Student: The target is the glutamine-hydrolyzing NAD(+) synthase of Orbilia oligospora, possibly just one domain of it: MRRFVSVSLNQWAGDWIGNCDRIKESIRRSKAAGASLRVGPELEICGSDCLDSFFEDDLYLHSWEMLGCILADRECHDILLCIGMPVKHGGKRYNSKVFALDGKILLIAPQTVRWSDQNSRDSKYFSLWKKRGITEEYRLPDFLKKAHGTGFVPFGDSSISFLEGRVTLAPEFY

The starting design is a 70-residue minibinder: DDWPIIIYQDPKGSLTELKIDSNKKKIIYYGANNIKFEAELLPDGSLVVKDYKVKDDKETLINEIKIYPP

Folding the sequences together gives this model.
């Protein structure tokens, strides 16, 4: 029987270590529950209320560093992870989902549709991916490249198959 | 049939199992932090899981994952 966990967390803007520890604990609890997929909340790596810090390059650098710590931790292996974090690509900022398994990133899925018709804080800070059904190569930070062959992973609007092709996910951001 | 079990994990780490079957094809669960969690089994066997932010009686979709049947 397939078990999928959706996680809610009390993340704090800029609390890099605390946010990371809460993510790891949520993964451990998901694995203890026998889950094959753990889906975290949006922007969980940095916190959703970073405000104008979303304009700063350091936020993205630290987000990648914290993701790297999660991916390297063997306790976070043996379960498909969907981790919310901000990602810069092609000169734009994206509210993204990072899909990873056993320390390897499979897909970076940027938001393609707005959350609502109202102006939101996300529209101030983040772009929408307009290239439906298209992925582009994303160059990983150097410290992650050795685990990923050429150091590139797909970024864009795509789906993921796992559990030997028995499960296909379509990550649809609204 | 072999229906997936959807589990909600709250900020304290507590787990709630949300079982979908032929008699209960849609589950709505109100979680912490003004989150509405929704899981629905579609007629084609797909499972759609959605999270909403609830504020001032308005619901804003913030996350959706669709899981296709094998």
């Amino acid at each position: 029987m397939r078990r999928f966990v959706s996680v809610s967390l009390n993340q704090w803007a800029g609390d890099w270590i605390g946010n990371c520890d809460r993510i790891k604990e949520s993964i451990r609890r998901s694995k203890a529950a026998g889950a094959s997929l753990r889906v975290g909340p949006e922007l969980e790596i940095c916190g959703s209320d970073c405000l104008d810090s979303f304009f700063e390059d350091d936020l993205y650098l630290h987000s990648w560093e914290m993701l790297g710590c999660i991916l390297a931790d063997r306790e976070c292996h043996d379960i498909l992870l969907c981790i919310g974090m901000p990602v810069k690509h092609g000169g734009k900022r994206y509210n993204s989902k990072v899909f990873a398994l056993d320390g390897k990133i499979l897909l970076i899925a940027p938001q393609t549709v707005r959350w609502s018709d109202q102006n939101s804080r996300d529209s101030k800070y983040f772009s929408l991916w307009k290239k439906r059904g298209i992925t582009e190569e994303y160059r990983l930070p150097d410290f992650l490249k050795k685990a990923h062959g050429t150091g590139f992973v797909p970024f864009g609007d795509s789906s993921i198959s796992f559990l030997e092709g028995r499960v296909t996910l379509a990550p649809e951001f609204y | 049939d072999d229906w997936p079990i959807i589990i909600y994990q709250d900020p304290k780490g507590s787990l709630t199992e949300l079982k979908i079957d032929s008699n209960k094809k849609k589950i709505i669960y109100y979680g912490a932090n003004n989150i509405k969690f929704e899981a629905e089994l579609l007629p084609d066997g797909s499972l759609v899981v959605k999270d909403y932010k609830v504020k001032d009686d308005k619901e804003t979709l913030i996350n959706e994952i669709k899981i296709y049947p094998p």

How does it sit?

Tutor: Every structure and effect here is predicted, with no measured binding data involved. The binder joins the target through two strands. Its first strand pairs backbones with the target's R2, F4, S6 and S8, using I5, I7 and Q9. Its sixth strand and tail pair with the target's E172, A170 and T168, using E64, K66 and Y68. Each step compares a mutation with the parent, meaning the best design so far.

Student: I claim that Q9E is a better predicted binder than the starting design. Agree or disagree?

Tutor: Agree, it is predicted to bind better. Q9, on the first strand, hydrogen-bonds to the target's S30 and the backbone of S26. Glutamate gives up those bonds but keeps the strand pairing and forms a salt bridge with the target's R29. That charge pairing plausibly explains the gain, though contacts also rearrange near the binder's tail. Q9E is carried forward.

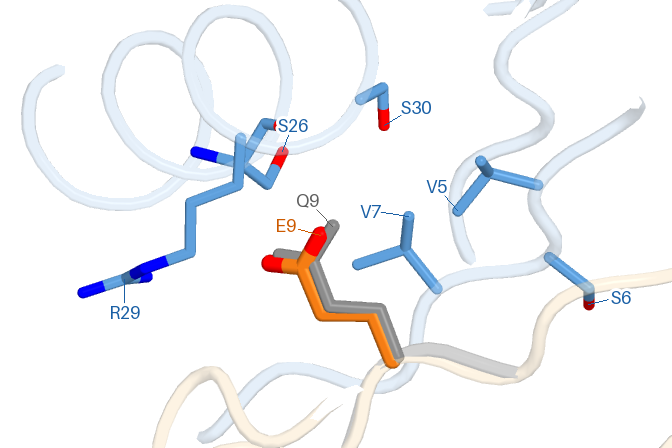
Q9E near the target's S26, R29 and S30, with the old side chain gray, the new one orange and target residues blue. The close-ups each come from a single predicted structure, whose polar contacts are dashed; the discussion ignores those that don't recur across predictions.

Student: Is Y68F likely to make the binder stickier?

Tutor: No, likely far less sticky. In this parent, the tail residue Y68 lies against the target's R166 and E172, bonding to the backbone of R166 and to E172. Phenylalanine holds no steady contact, and the neighboring K66 loses its backbone pairing. The tyrosine hydroxyl may help anchor the tail.

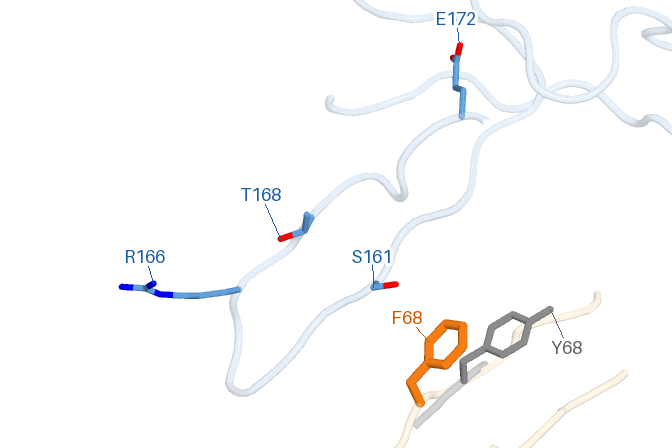
Y68F with the target's R166, T168 and E172.

Student: Does N63F cost us anything in predicted binding?

Tutor: No, it gains. N63, on the sixth strand, hydrogen-bonds to the target's K97 and the backbone of G40. The pose shifts, and phenylalanine nestles among the target's V39, K97, P171, E172 and F173, while the binder's T60 and L61 engage the target's W115. Burying a ring among largely nonpolar groups probably outweighs the lost polar bonds. The parent now carries Q9E and N63F.

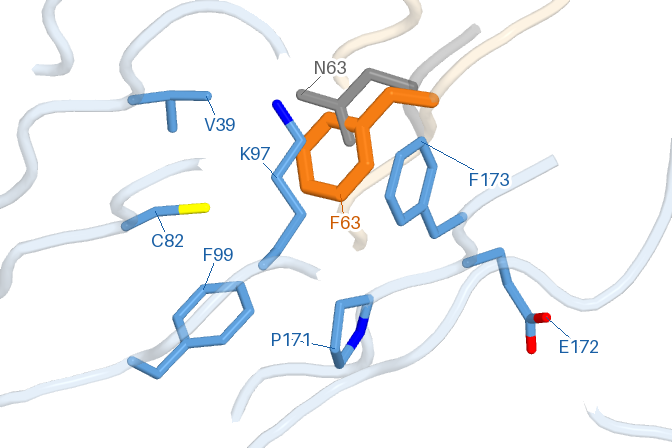
N63F, with the old binder laid onto the new pose, near the target's V39, K97, P171 and F173.

Student: Weaker or stronger in the predictions: the binder with I5A?

Tutor: Neither. Like isoleucine, alanine pairs its backbone with the target's R2 and F4 and touches R3. This first-strand position seems to contribute mainly through its backbone. The parent keeps I5.

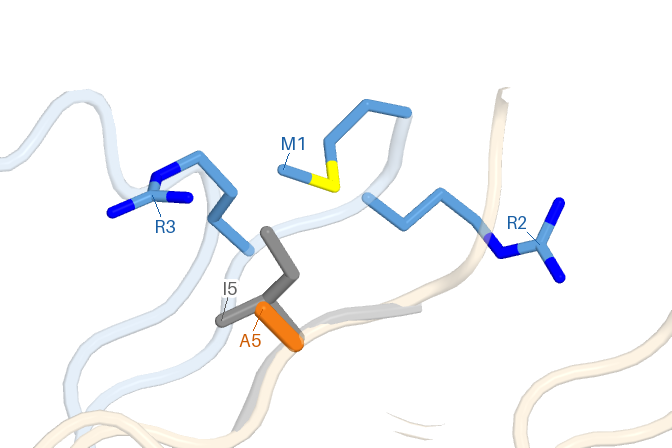
I5A beside the target's M1, R2 and R3.

Student: Imagine a binder that differs from the parent only by G13A. How would its predicted affinity compare?

Tutor: Much lower. G13, on the second strand, only grazes the target's R29. Alanine gains a backbone hydrogen bond to R29, but the first strand slips: the binder's I5 loses its pairing with the target's R2 and F4, and P4 pairs with F4 instead. Perhaps this spot needs glycine's small size or its freedom to bend.

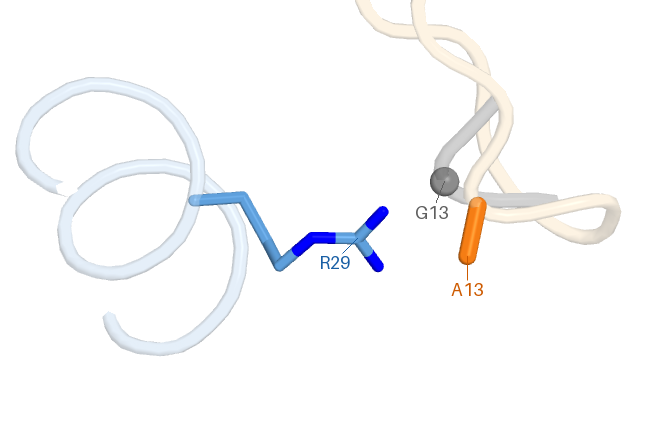
G13A next to the target's R29.

Student: What happens to predicted binding if we go with L15S?

Tutor: It gets weaker. L15, also on the second strand, brushes the target's R29 and A33, whereas serine makes no lasting contact. So light a touch hardly explains the loss; leucine may also support the binder's own fold.

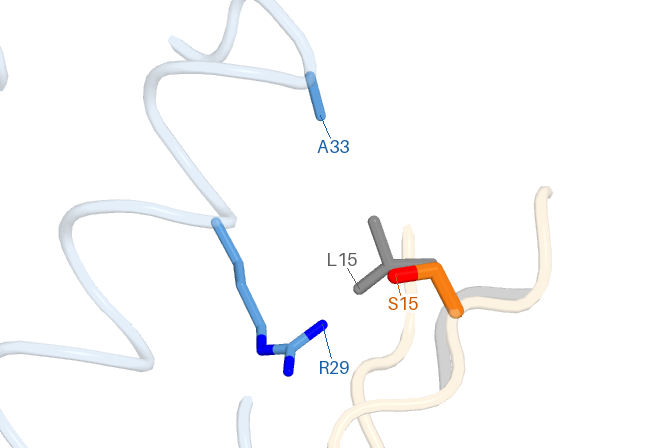
L15S with the target's R29 and A33.

Student: My claim is that F37R improves on the parent's predicted binding. Do you agree?

Tutor: I disagree; it is predicted to bind far worse. F37, on the fourth strand, rests against the target's S6. Arginine keeps that contact and adds a hydrogen bond, while the binder's N33 loses its bond to the target's N10. Placing a charge in a sheltered spot may cost more than a hydrogen bond repays.

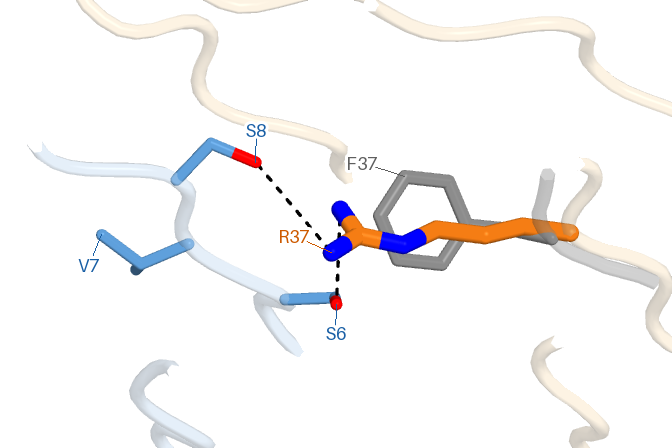
F37R near the target's S6, V7 and S8.

Student: Should we expect a stickier binder from I65Y?

Tutor: No, likely unchanged. I65, on the sixth strand, touches the target's F4, F99 and L169. Tyrosine keeps L169 and trades the others for L37 and V39. It looks like an even exchange within a hydrophobic patch, and I65 stays.

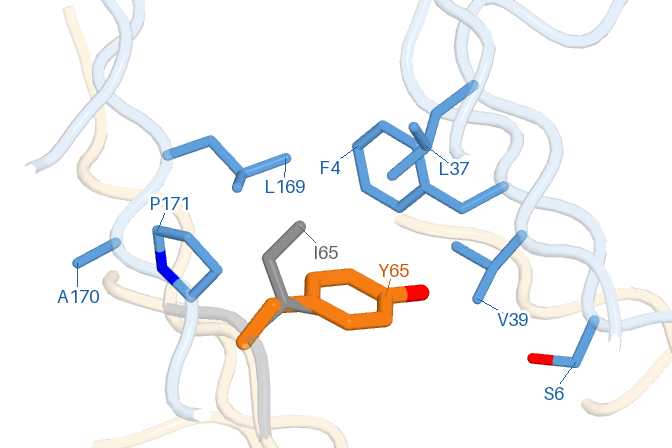
I65Y among the target's F4, L37, V39 and L169.

Student: Is there a predicted cost to I6M?

Tutor: Yes, much binding is lost in the prediction. I6 leans on the target's F4. Methionine instead pairs its backbone with the target's F4 and S6, the role I7 has in the parent, and I5 loses its pairing. The first strand has slipped out of register, perhaps because a flexible, unbranched side chain holds it less well.

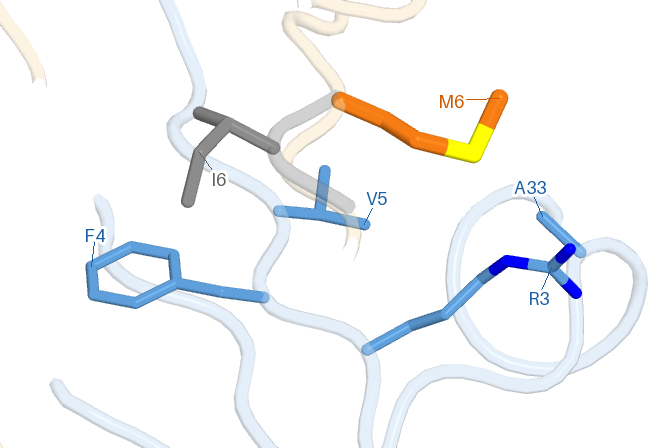
I6M with the target's R3, F4 and V5.

Student: With A32R, is modelled binding weaker or stronger?

Tutor: Much weaker. Position 32, on the third strand, only skims the target's S8 with either residue, so its own contacts don't explain this. Again the binder's I5 loses its pairing, and I6 pairs with the target's F4. A long, charged side chain may disturb the fit indirectly.

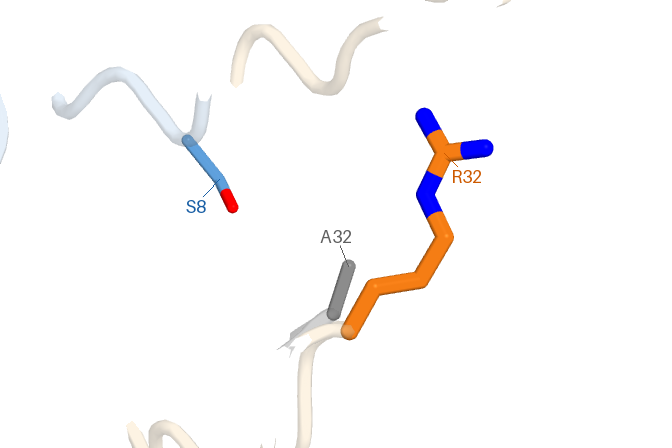
A32R beside the target's S8.

Student: Suppose the only change is F37M. How does the expected affinity compare?

Tutor: It is comparable. Methionine makes fainter contact with the target's S6 than phenylalanine does. Taken with F37R, this suggests that position 37 needs a sizable nonpolar side chain, though not necessarily a ring. The parent keeps F37.

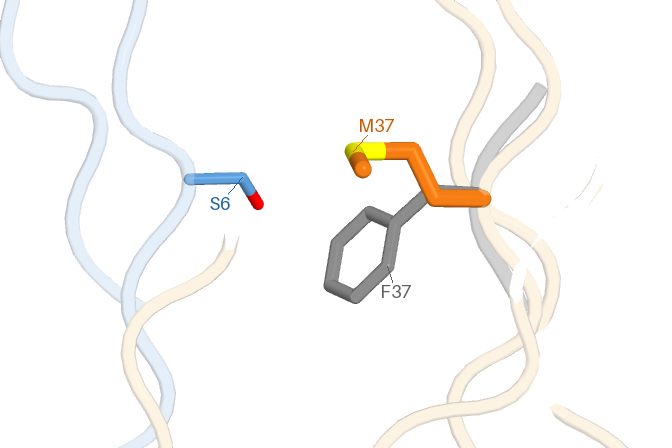
F37M next to the target's S6.

Student: And if we go with P11G, what happens?

Tutor: Predicted binding gets weaker. P11, in the loop after the first strand, sits against the target's S8, L9 and N10. Glycine keeps none of these steadily, and the first strand shifts its pairing. Proline probably supplies both a contact surface and a stiff turn.

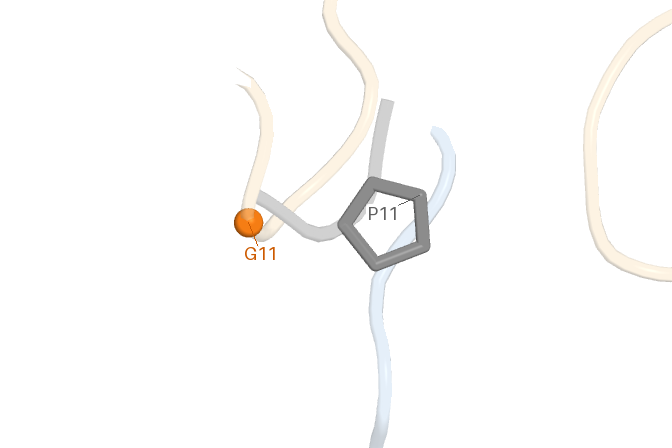
P11G, with the old binder laid onto the new pose and no target residue close enough to be drawn.

Student: Agree or disagree: E64Q is a better predicted binder than the parent.

Tutor: Disagree; it's about equal. E64, on the sixth strand, pairs its backbone with the target's E172. Glutamine keeps this, and also touches and hydrogen-bonds to E172. Removing a negative charge beside a glutamate sounds helpful, but the backbone pairing seems to be what counts. E64 stays.

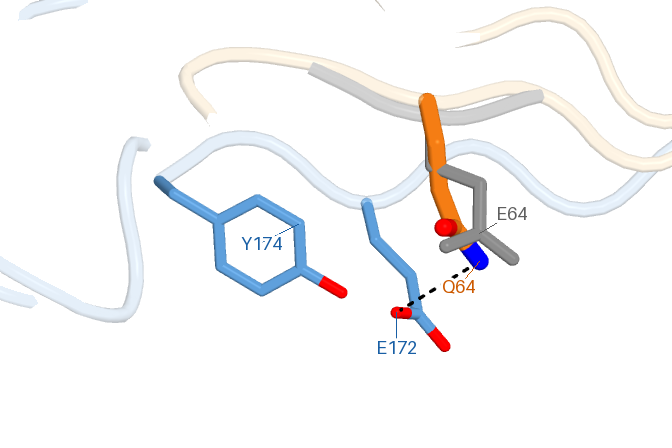
E64Q with the target's E172 and Y174.

Student: Is I7T likely to make it stickier?

Tutor: No, likely far less sticky. I7 pairs with the target's F4 and S6 in the middle of the first strand, its side chain against V5. With threonine, no binding arrangement is predicted with confidence, so its contacts can't be read. I infer that this position needs isoleucine's nonpolar bulk.

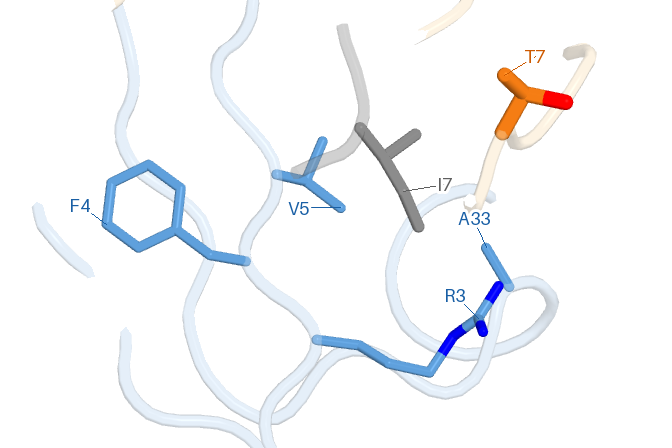
I7T, with the variant laid onto the parent's pose, near the target's R3, F4, V5 and A33.

Student: Would N33F cost us any binding?

Tutor: No, predicted binding holds. The loop residue N33 hydrogen-bonds to the target's N10 and the backbone of L9. Phenylalanine lies against S8 instead, and the binder's P11 loses touch with L9 and N10. The new contact may roughly offset those losses. The parent keeps N33.

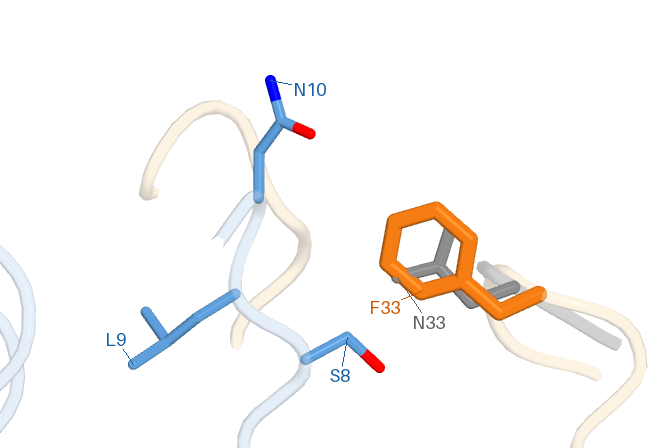
N33F near the target's S8, L9 and N10.

Student: Stronger or weaker, as computed, with E9D?

Tutor: Far weaker. Aspartate keeps the charge but is one carbon shorter. It loses glutamate's salt bridge with the target's R29 and its backbone pairing with S6 and S8, retaining only a faint touch on S8, and the binder's I5 comes unpaired too. Since glutamine also holds the strand pairing, length appears to come first here, with charge an added benefit.

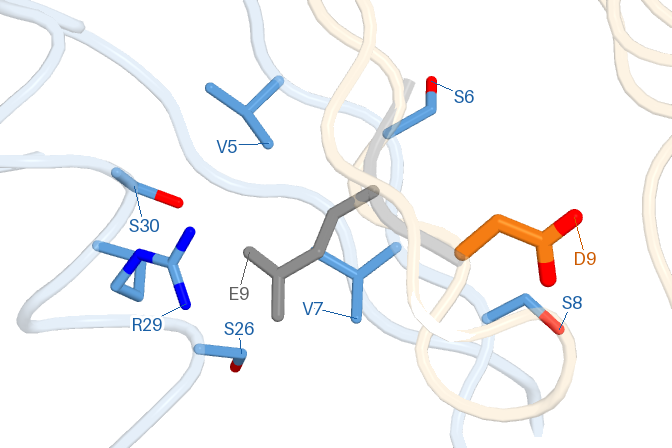
E9D with the target's S6, S8, S26 and R29.

Student: Picture the parent with just I6T. Where would its predicted affinity fall?

Tutor: Far lower. Threonine hydrogen-bonds to the target's R3, but gives up isoleucine's side-chain contact with F4 and pairs its backbone with F4 and S6, a slip like that with methionine. Methionine is nonpolar and threonine is branched, so position 6 seems to need both properties together.

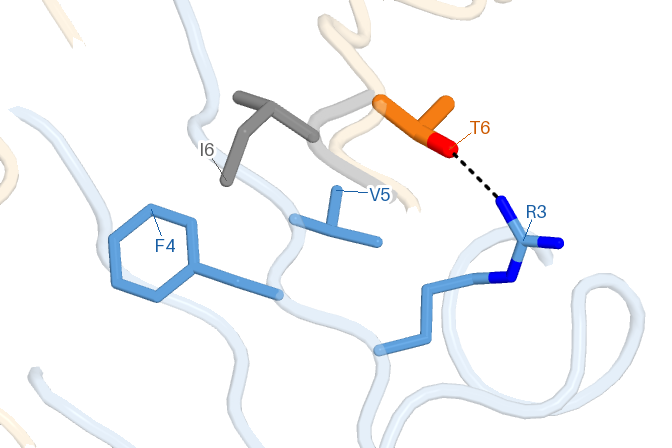
I6T, with the old binder laid onto the new pose, near the target's R3, F4 and V5.

Student: Which design comes out best overall?

Tutor: The one with Q9E and N63F, which has a confidently modelled interface and is predicted to bind far better than the start: DDWPIIIYEDPKGSLTELKIDSNKKKIIYYGANNIKFEAELLPDGSLVVKDYKVKDDKETLIFEIKIYPP

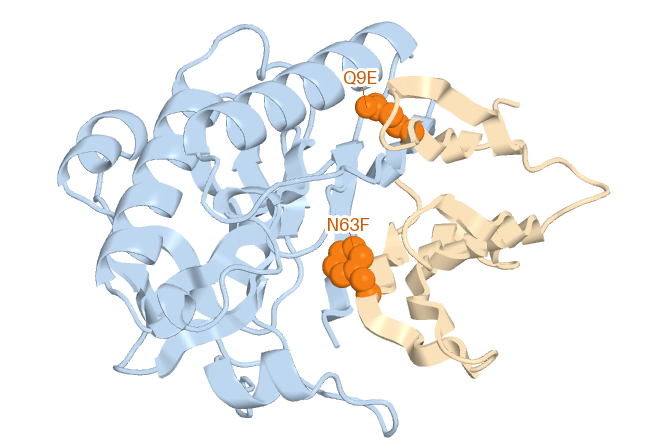
The whole final complex, with the target pale blue, the binder pale orange and the side chains changed by Q9E and N63F as orange spheres.

Student: So what does this target want from a binder?

Tutor: The predictions favor two well-paired strands, one along the target's R2 to S8 and the other along T168 to Y174. On the first, they favor isoleucines at binder positions 6 and 7, against the target's F4 and V5, and a glutamate at 9 that reaches R29, followed by proline at 11, glycine at 13 and leucine at 15. On the other, they favor phenylalanine at 63, by the target's V39, P171 and F173, a large hydrophobic residue at 65, and tyrosine at 68. Position 37 does best with something sizable and nonpolar, while 5, 33 and 64 tolerate the changes tried.

They disfavor arginine at 32 or 37, a shorter acid at 9, threonine at 6 or 7, and anything that pushes the first strand out of register, even when it brings a new hydrogen bond.